The target was a bacterial Pleckstrin homology domain-containing protein from Fructobacillus.

Target sequence: MENRVYIQQNQLVVEPVGLNKLTTLKTHLIFPITHVAGASLDSGILADPKGLRAGGTHTANYWGGSFHQNNETTFYNVKANEIPVVIQLQNEKYDRLVLGVKNPEQLVQSINNQL

Starting nanobody sequence: DVQLVESGGGLVHPGGSLRLSCAASGRTSSIDAMGWFRQAPGKDREFVAAIDRSEGSTYYADSVQGRFTISRDNDKNSVYLQMNSLKPEDTAVYYCAAVVAVRRGGGDTYSLYWGRGTQVTVSS

Every structure and binding outcome here came from computation, and none was measured.

We begin with p.Met34Phe + p.Tyr110Leu + p.Leu112Pro, numbered sequentially along the nanobody, which in the model appeared to impair binding severely. In CDR1, Met34 had only grazed the target's Leu22. In CDR3, Tyr110 had rested against the target's Glu15, Lys21 and Thr27, and Leu112 against Leu25 and Thr27. The variant could not be placed reliably on the target. Losing an aromatic ring or constraining the loop with proline might each have contributed.

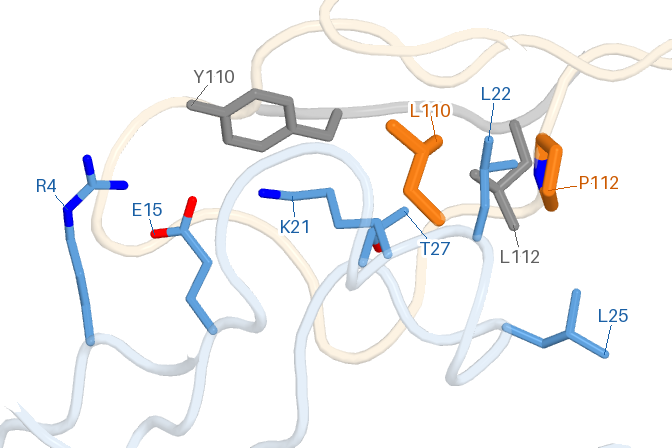
The swaps p.Tyr110Leu + p.Leu112Pro overlaid on the earlier pose, with old side chains gray, new ones orange, and target residues, including Lys21, Leu25 and Thr27, blue. The close-ups each come from a single predicted structure, whose polar contacts are dashed; the text follows the consensus of the predictions, so the two can differ.

Compared with the starting design, p.Ser57Gly was predicted to preserve affinity. This CDR2 serine had just brushed the target's Leu19, and glycine did the same, so the hydroxyl seemed to add little. The starting design stayed in place.

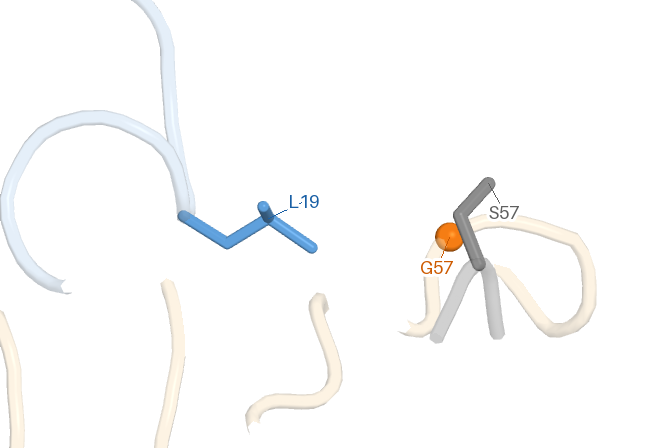
The swap p.Ser57Gly beside the target's Leu19.

With p.Leu112Ser, the computed complex was greatly destabilized. Leucine had lain against the target's Leu25 and Thr27, whereas the serine variant had no dependable binding position. This was a single swap, so we can infer that a small polar side chain was a poor substitute for leucine's hydrophobic bulk.

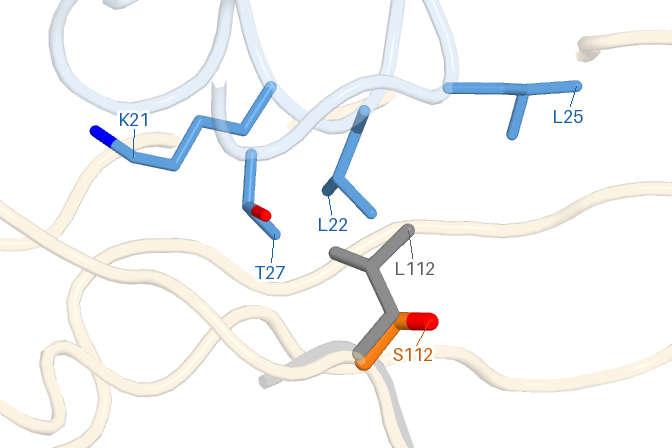
The swap p.Leu112Ser overlaid on the earlier pose, near the target's Leu25 and Thr27.

Within the CDR2 binding region, p.Tyr59Ile favored predicted binding. Tyrosine had touched the target's Leu19, Thr23 and Tyr62. Isoleucine kept only the first two, and the binder's Ala33 also lost Leu19, so the contacts did not explain the gain. Perhaps a wholly nonpolar side chain suited the site better. This became the best design so far.

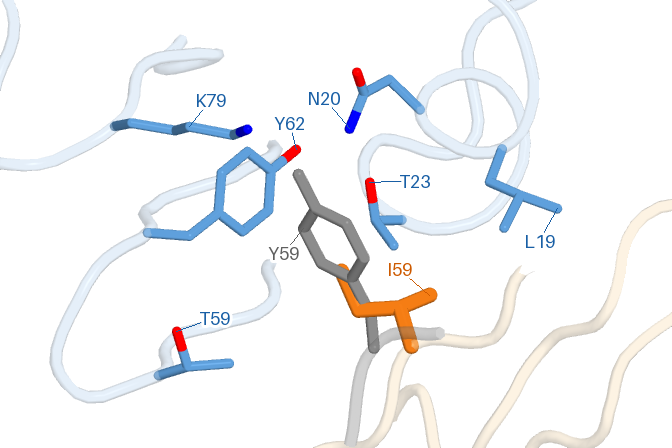
The swap p.Tyr59Ile with the target's Leu19, Thr23 and Tyr62.

Modeled on that new background, p.Leu112Ile appeared to leave binding essentially unaffected. Isoleucine met the target's Leu25 and Thr27 just as leucine had. Similar size and hydrophobicity apparently sufficed despite the different branching. The swap was not kept.

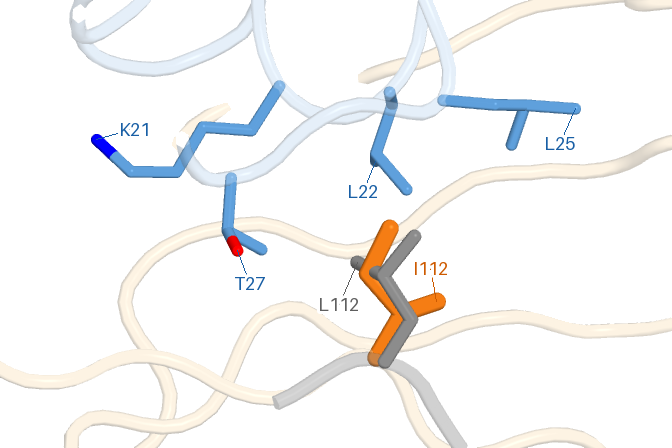
The swap p.Leu112Ile with the target's Leu25 and Thr27.

Against the best design so far, p.Gly35Tyr + p.Tyr110Arg was predicted to reduce affinity sharply. Gly35 in CDR1 had sat at the edge of the target's Leu22, and Tyr110 against Lys21 and Thr27. No trustworthy arrangement emerged for the variant. A ring replacing glycine could have crowded Leu22, and arginine could have repelled Lys21, but the two effects were inseparable.

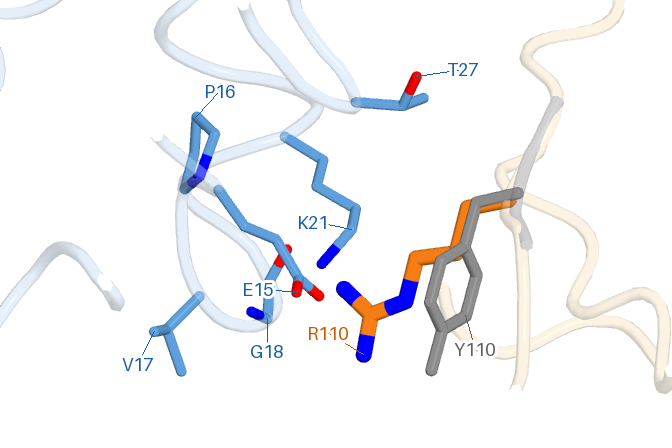
The swap p.Tyr110Arg overlaid on the earlier pose, near the target's Glu15, Lys21 and Thr27.

The combination p.Ile59Phe + p.Thr109Arg + p.Leu112Ile stabilized the modeled complex. Phe59 retained the target's Leu19 and Thr23 and extended to its Thr59 and Tyr62. Ile112 added Leu22 to Leu25 and Thr27, and the binder's Ala33 regained Leu19. Position 109 in CDR3 made no lasting contact before or after. Broader nonpolar coverage was a plausible explanation, though no single swap could claim the credit. All three were carried forward.

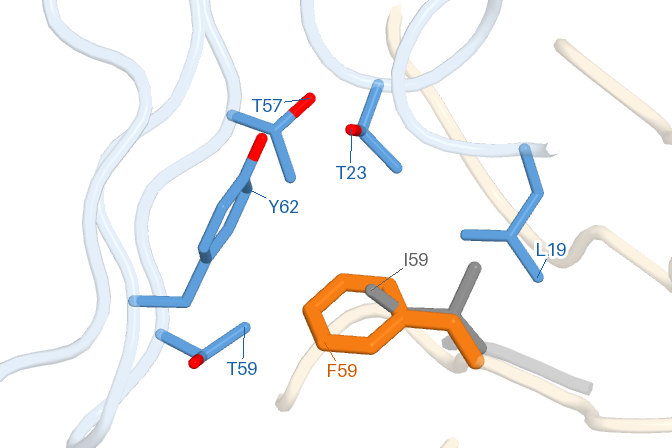
The swap p.Ile59Phe among the target's Leu19, Thr23, Thr59 and Tyr62.

Across the binding region, p.Asp52Gly + p.Phe59Tyr + p.Ile112Thr strongly disfavored predicted binding. In CDR2, Asp52 had leaned on the target's Leu19, which glycine hardly reached. Tyr59 kept phenylalanine's partners except the target's Thr59. Thr112 lost Leu25 and only skimmed Leu22 and Thr27. The interface thinned in three places, and the smaller, more polar threonine recalled the earlier serine.

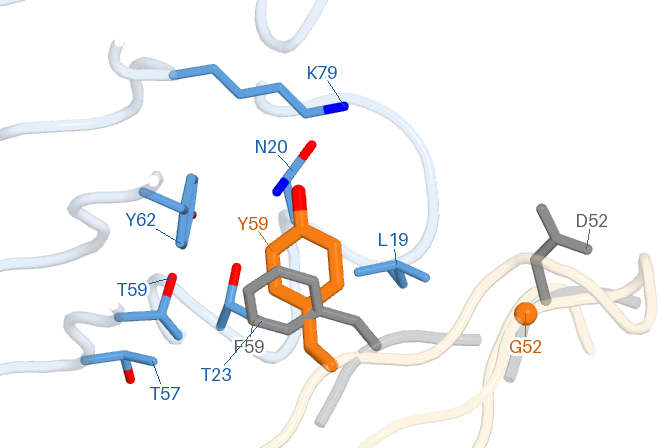
The swaps p.Phe59Tyr + p.Asp52Gly near the target's Leu19, Thr23, Thr59 and Tyr62.

The model of p.Gly35Trp + p.Ser57Leu + p.Tyr110Lys suggested badly impaired binding. Gly35 and Ser57 had made marginal contact with the target's Leu22 and Leu19, respectively, while Tyr110 had covered Lys21 and Thr27. The variant's placement was too uncertain to read new contacts. Notice that it again combined bulk at position 35 with a positive charge near the target's Lys21, and either could have hurt.

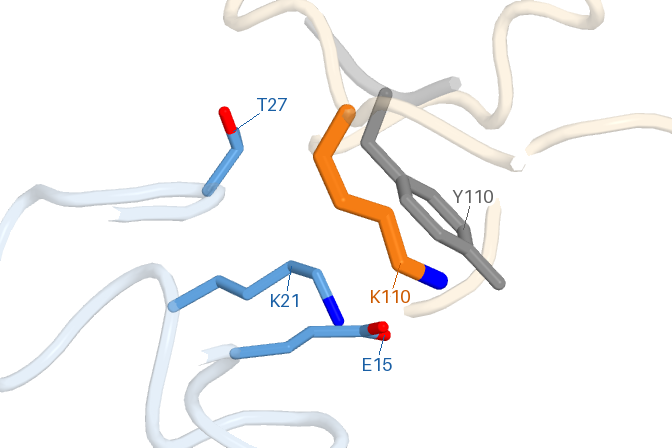
The swap p.Tyr110Lys overlaid on the earlier pose, with the target's Glu15, Lys21 and Thr27.

Relative to the best design so far, p.Phe59Tyr + p.Ser111Leu + p.Ile112Leu was expected to weaken affinity greatly. Tyr59 again missed the target's Thr59. In CDR3, Leu111 lost serine's faint touch on Thr27, and Leu112 held only Thr27, giving up Leu22 and Leu25. Leucine at 112 had reached Leu25 in earlier designs, so its new neighbor may have shifted the loop.

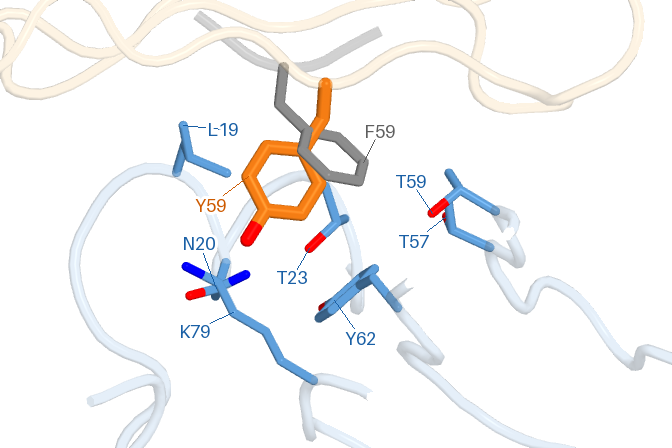
The swap p.Phe59Tyr with the target's Leu19, Thr23, Thr59 and Tyr62.

On its own, p.Val99Trp severely destabilized the predicted complex. This CDR3 valine had nestled against the target's helical Lys21 and Leu22. With tryptophan, no convincing bound position was found. Most likely, a space that suited a compact hydrophobic side chain could not take a double ring.

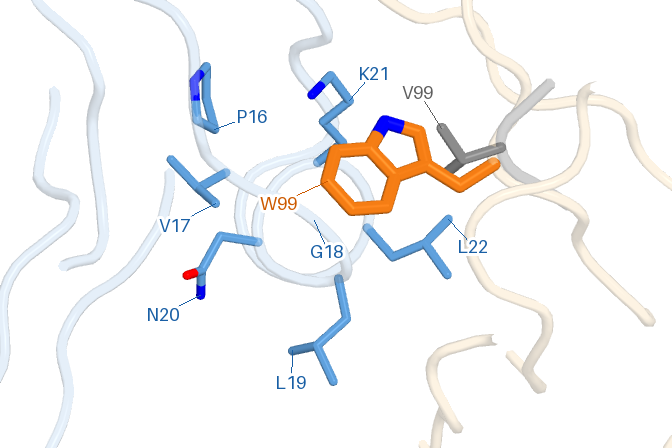
The swap p.Val99Trp overlaid on the earlier pose, beside the target's Lys21 and Leu22.

At the binding surface, p.Phe59Tyr + p.Tyr110Asn + p.Ile112Val worked heavily against computed binding. Tyr59 kept all of phenylalanine's partners and even hydrogen-bonded to the target's Thr59. But Asn110 no longer held Lys21 or Thr27, and Val112 lost Leu25 and scarcely reached Leu22 and Thr27. Shrinking both CDR3 side chains probably cost more than a hydrogen bond could repay.

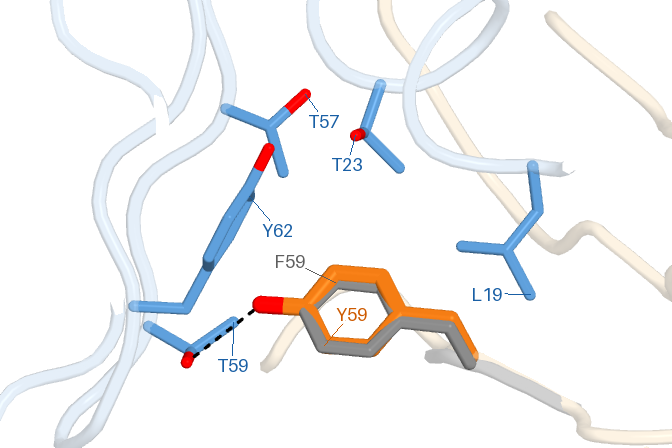
The swap p.Phe59Tyr beside the target's Thr59, with Leu19, Thr23 and Tyr62 nearby.

When p.Arg53Trp + p.Glu55Asp was modeled, it appeared to enhance binding. Neither CDR2 position touched the target consistently, before or after. Elsewhere, however, the binder's Asp32 in CDR1 gained a salt bridge with the target's Lys21, and Tyr110 gained a backbone hydrogen bond to Thr27. The effect was presumably indirect, perhaps through loop shape or the removal of a positive charge. Both swaps entered the best design so far.

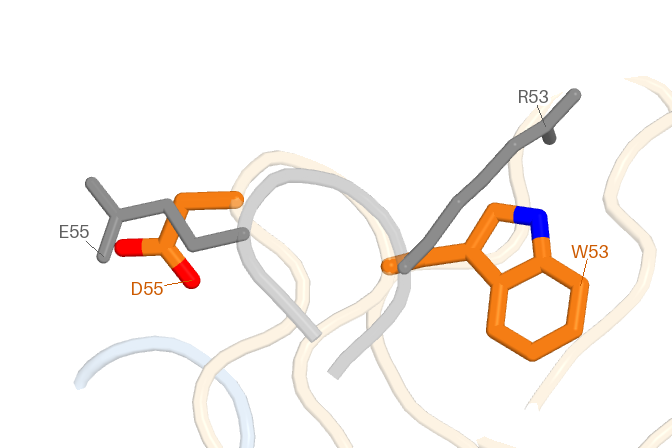
The swaps p.Arg53Trp + p.Glu55Asp, with no target residue near enough to be drawn.

Set against that design, p.Asp32Tyr + p.Phe59Tyr + p.Ile112Leu was predicted to lower affinity drastically. The variant had no reliable fit, so neither Phe59's contacts around the target's Thr23 nor Ile112's around Leu25 could be followed. Tyr59 and Leu112 had both been accommodated in the starting design. Suspicion therefore fell on Tyr32, which was bulkier than aspartate and lacked the charge to pair with the target's Lys21.

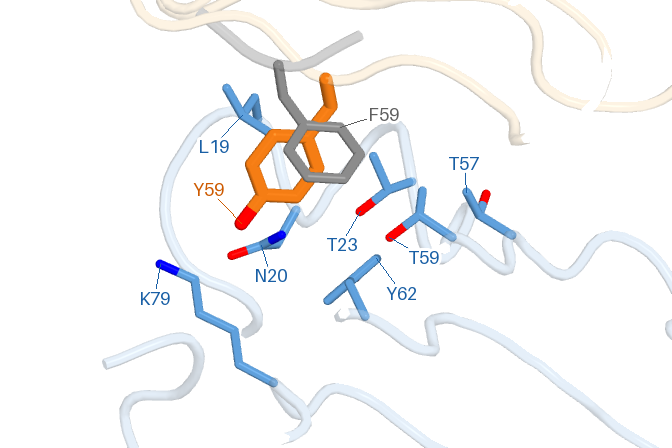
The swap p.Phe59Tyr near the target's Leu19, Thr23, Thr59 and Tyr62.

For p.Gly35Leu + p.Phe59Tyr + p.Val99Arg, the computed outcome was a far less stable complex. Gly35 and Val99 had both bordered the target's Leu22, while Phe59 had spanned Leu19 to Tyr62. No credible binding geometry remained. Leucine and arginine may have overfilled the space around Leu22, and arginine also brought a like charge toward the target's Lys21.

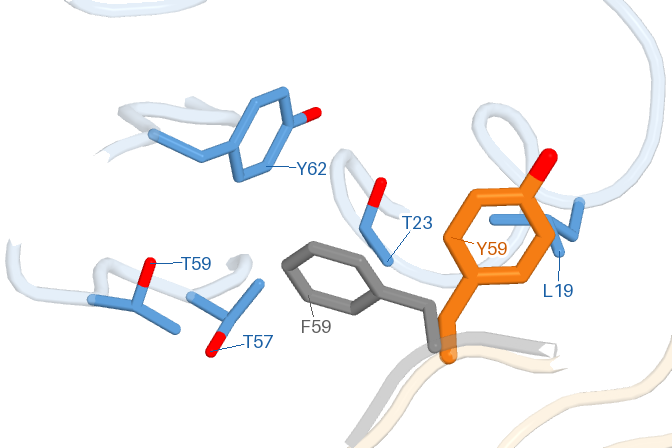
The swap p.Phe59Tyr overlaid on the earlier pose, among the target's Leu19, Thr23, Thr59 and Tyr62.

Within the interface, p.Phe59Tyr + p.Tyr110Phe disfavored modeled binding. Here one ring gained a hydroxyl and the other lost one. Tyr59 hydrogen-bonded to the target's Thr59 but let go of Thr23. Phe110 still lay against Lys21 and Thr27, but the backbone hydrogen bond to Thr27 disappeared, possibly through a shift in the loop. Either loss could have explained the decline.

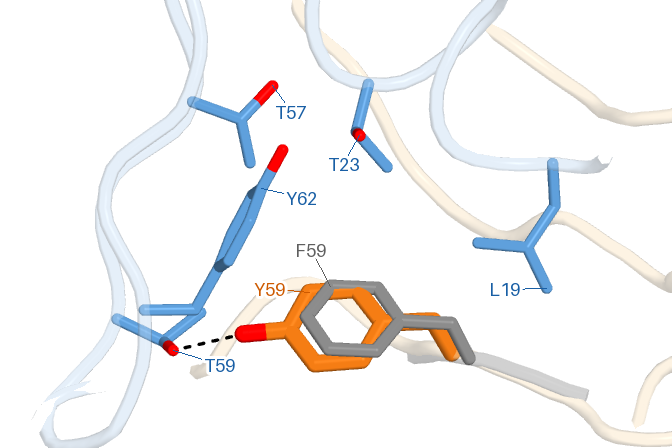
The swap p.Phe59Tyr with the target's Leu19, Thr23, Thr59 and Tyr62.

In the model, p.Ala50Val + p.Ser57Phe appeared to impair binding considerably. In CDR2, Ala50 had touched the target's Leu22, and valine reached Leu19 as well. Phe57, like serine, only grazed Leu19. Meanwhile, the binder lost Asp32's salt bridge, Phe59's contact with Leu19 and Tyr110's backbone hydrogen bond. The added bulk may have nudged the partners out of alignment, so that one local gain came with wider losses.

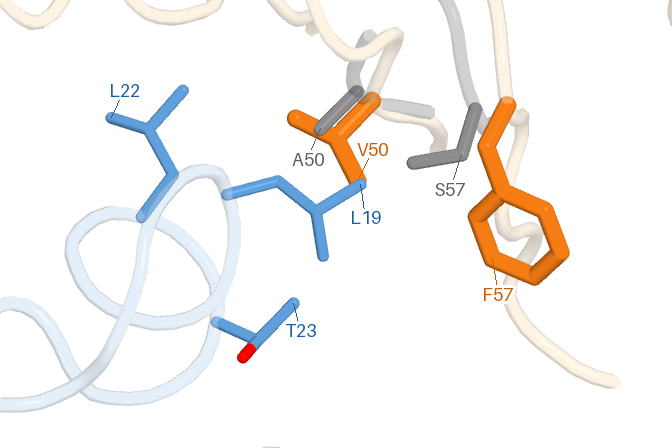
The swaps p.Ala50Val + p.Ser57Phe near the target's Leu19, Leu22 and Thr23.

Compared with the best design so far, p.Gly35Val was predicted to reduce affinity steeply. Glycine had made only slight contact with the target's Leu22, yet valine alone left the nanobody without a well-defined position. Together with the tyrosine, tryptophan and leucine variants, this suggested that glycine mattered for the room it left, or for the backbone shape it allowed.

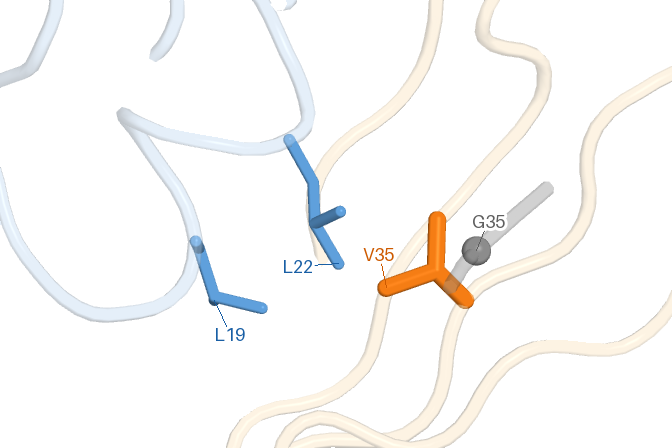
The swap p.Gly35Val overlaid on the earlier pose, beside the target's Leu19 and Leu22.

The best design overall thus carried p.Arg53Trp + p.Glu55Asp + p.Tyr59Phe + p.Thr109Arg + p.Leu112Ile. It was predicted to bind far better than the start, with a confidently modeled interface.

Final nanobody sequence: DVQLVESGGGLVHPGGSLRLSCAASGRTSSIDAMGWFRQAPGKDREFVAAIDWSDGSTFYADSVQGRFTISRDNDKNSVYLQMNSLKPEDTAVYYCAAVVAVRRGGGDRYSIYWGRGTQVTVSS

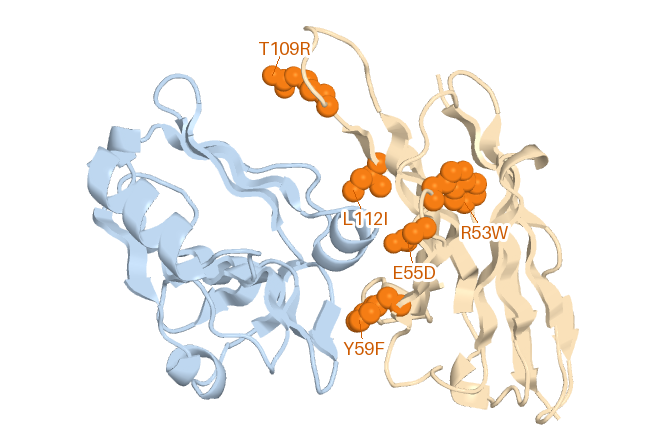
The whole final complex, with the target pale blue, the binder pale orange and side chains that differ from the start as orange spheres.

So what did this target want? The predictions favored close, largely nonpolar cover for its helical Leu19, Leu22 and Thr23 and the loop residues Leu25 and Thr27. On the binder, that meant a hydrophobic residue at 59, with phenylalanine reaching furthest among the designs kept, a compact valine at 99, and isoleucine or leucine at 112. Tyr110 lay along the target's Lys21 and Thr27, and an acidic Asp32 paired with Lys21. The framework contributed too, although it was never varied: Phe37 and Trp114 met the target's Leu25, Phe47 met Thr23 and Thr57, and Asp62 hydrogen-bonded to the backbone of Ala60.

The predictions argued against enlarging the binder's Gly35 or Val99 and against small polar residues at 112. Less certainly, because those swaps came in groups, they disfavored replacing Asp32 or Tyr110, adding bulk at 50 and 57, and placing positive charge near the target's Lys21. They also favored Trp53 and Asp55 as a pair, a reminder that residues outside the contact surface could shape the fit.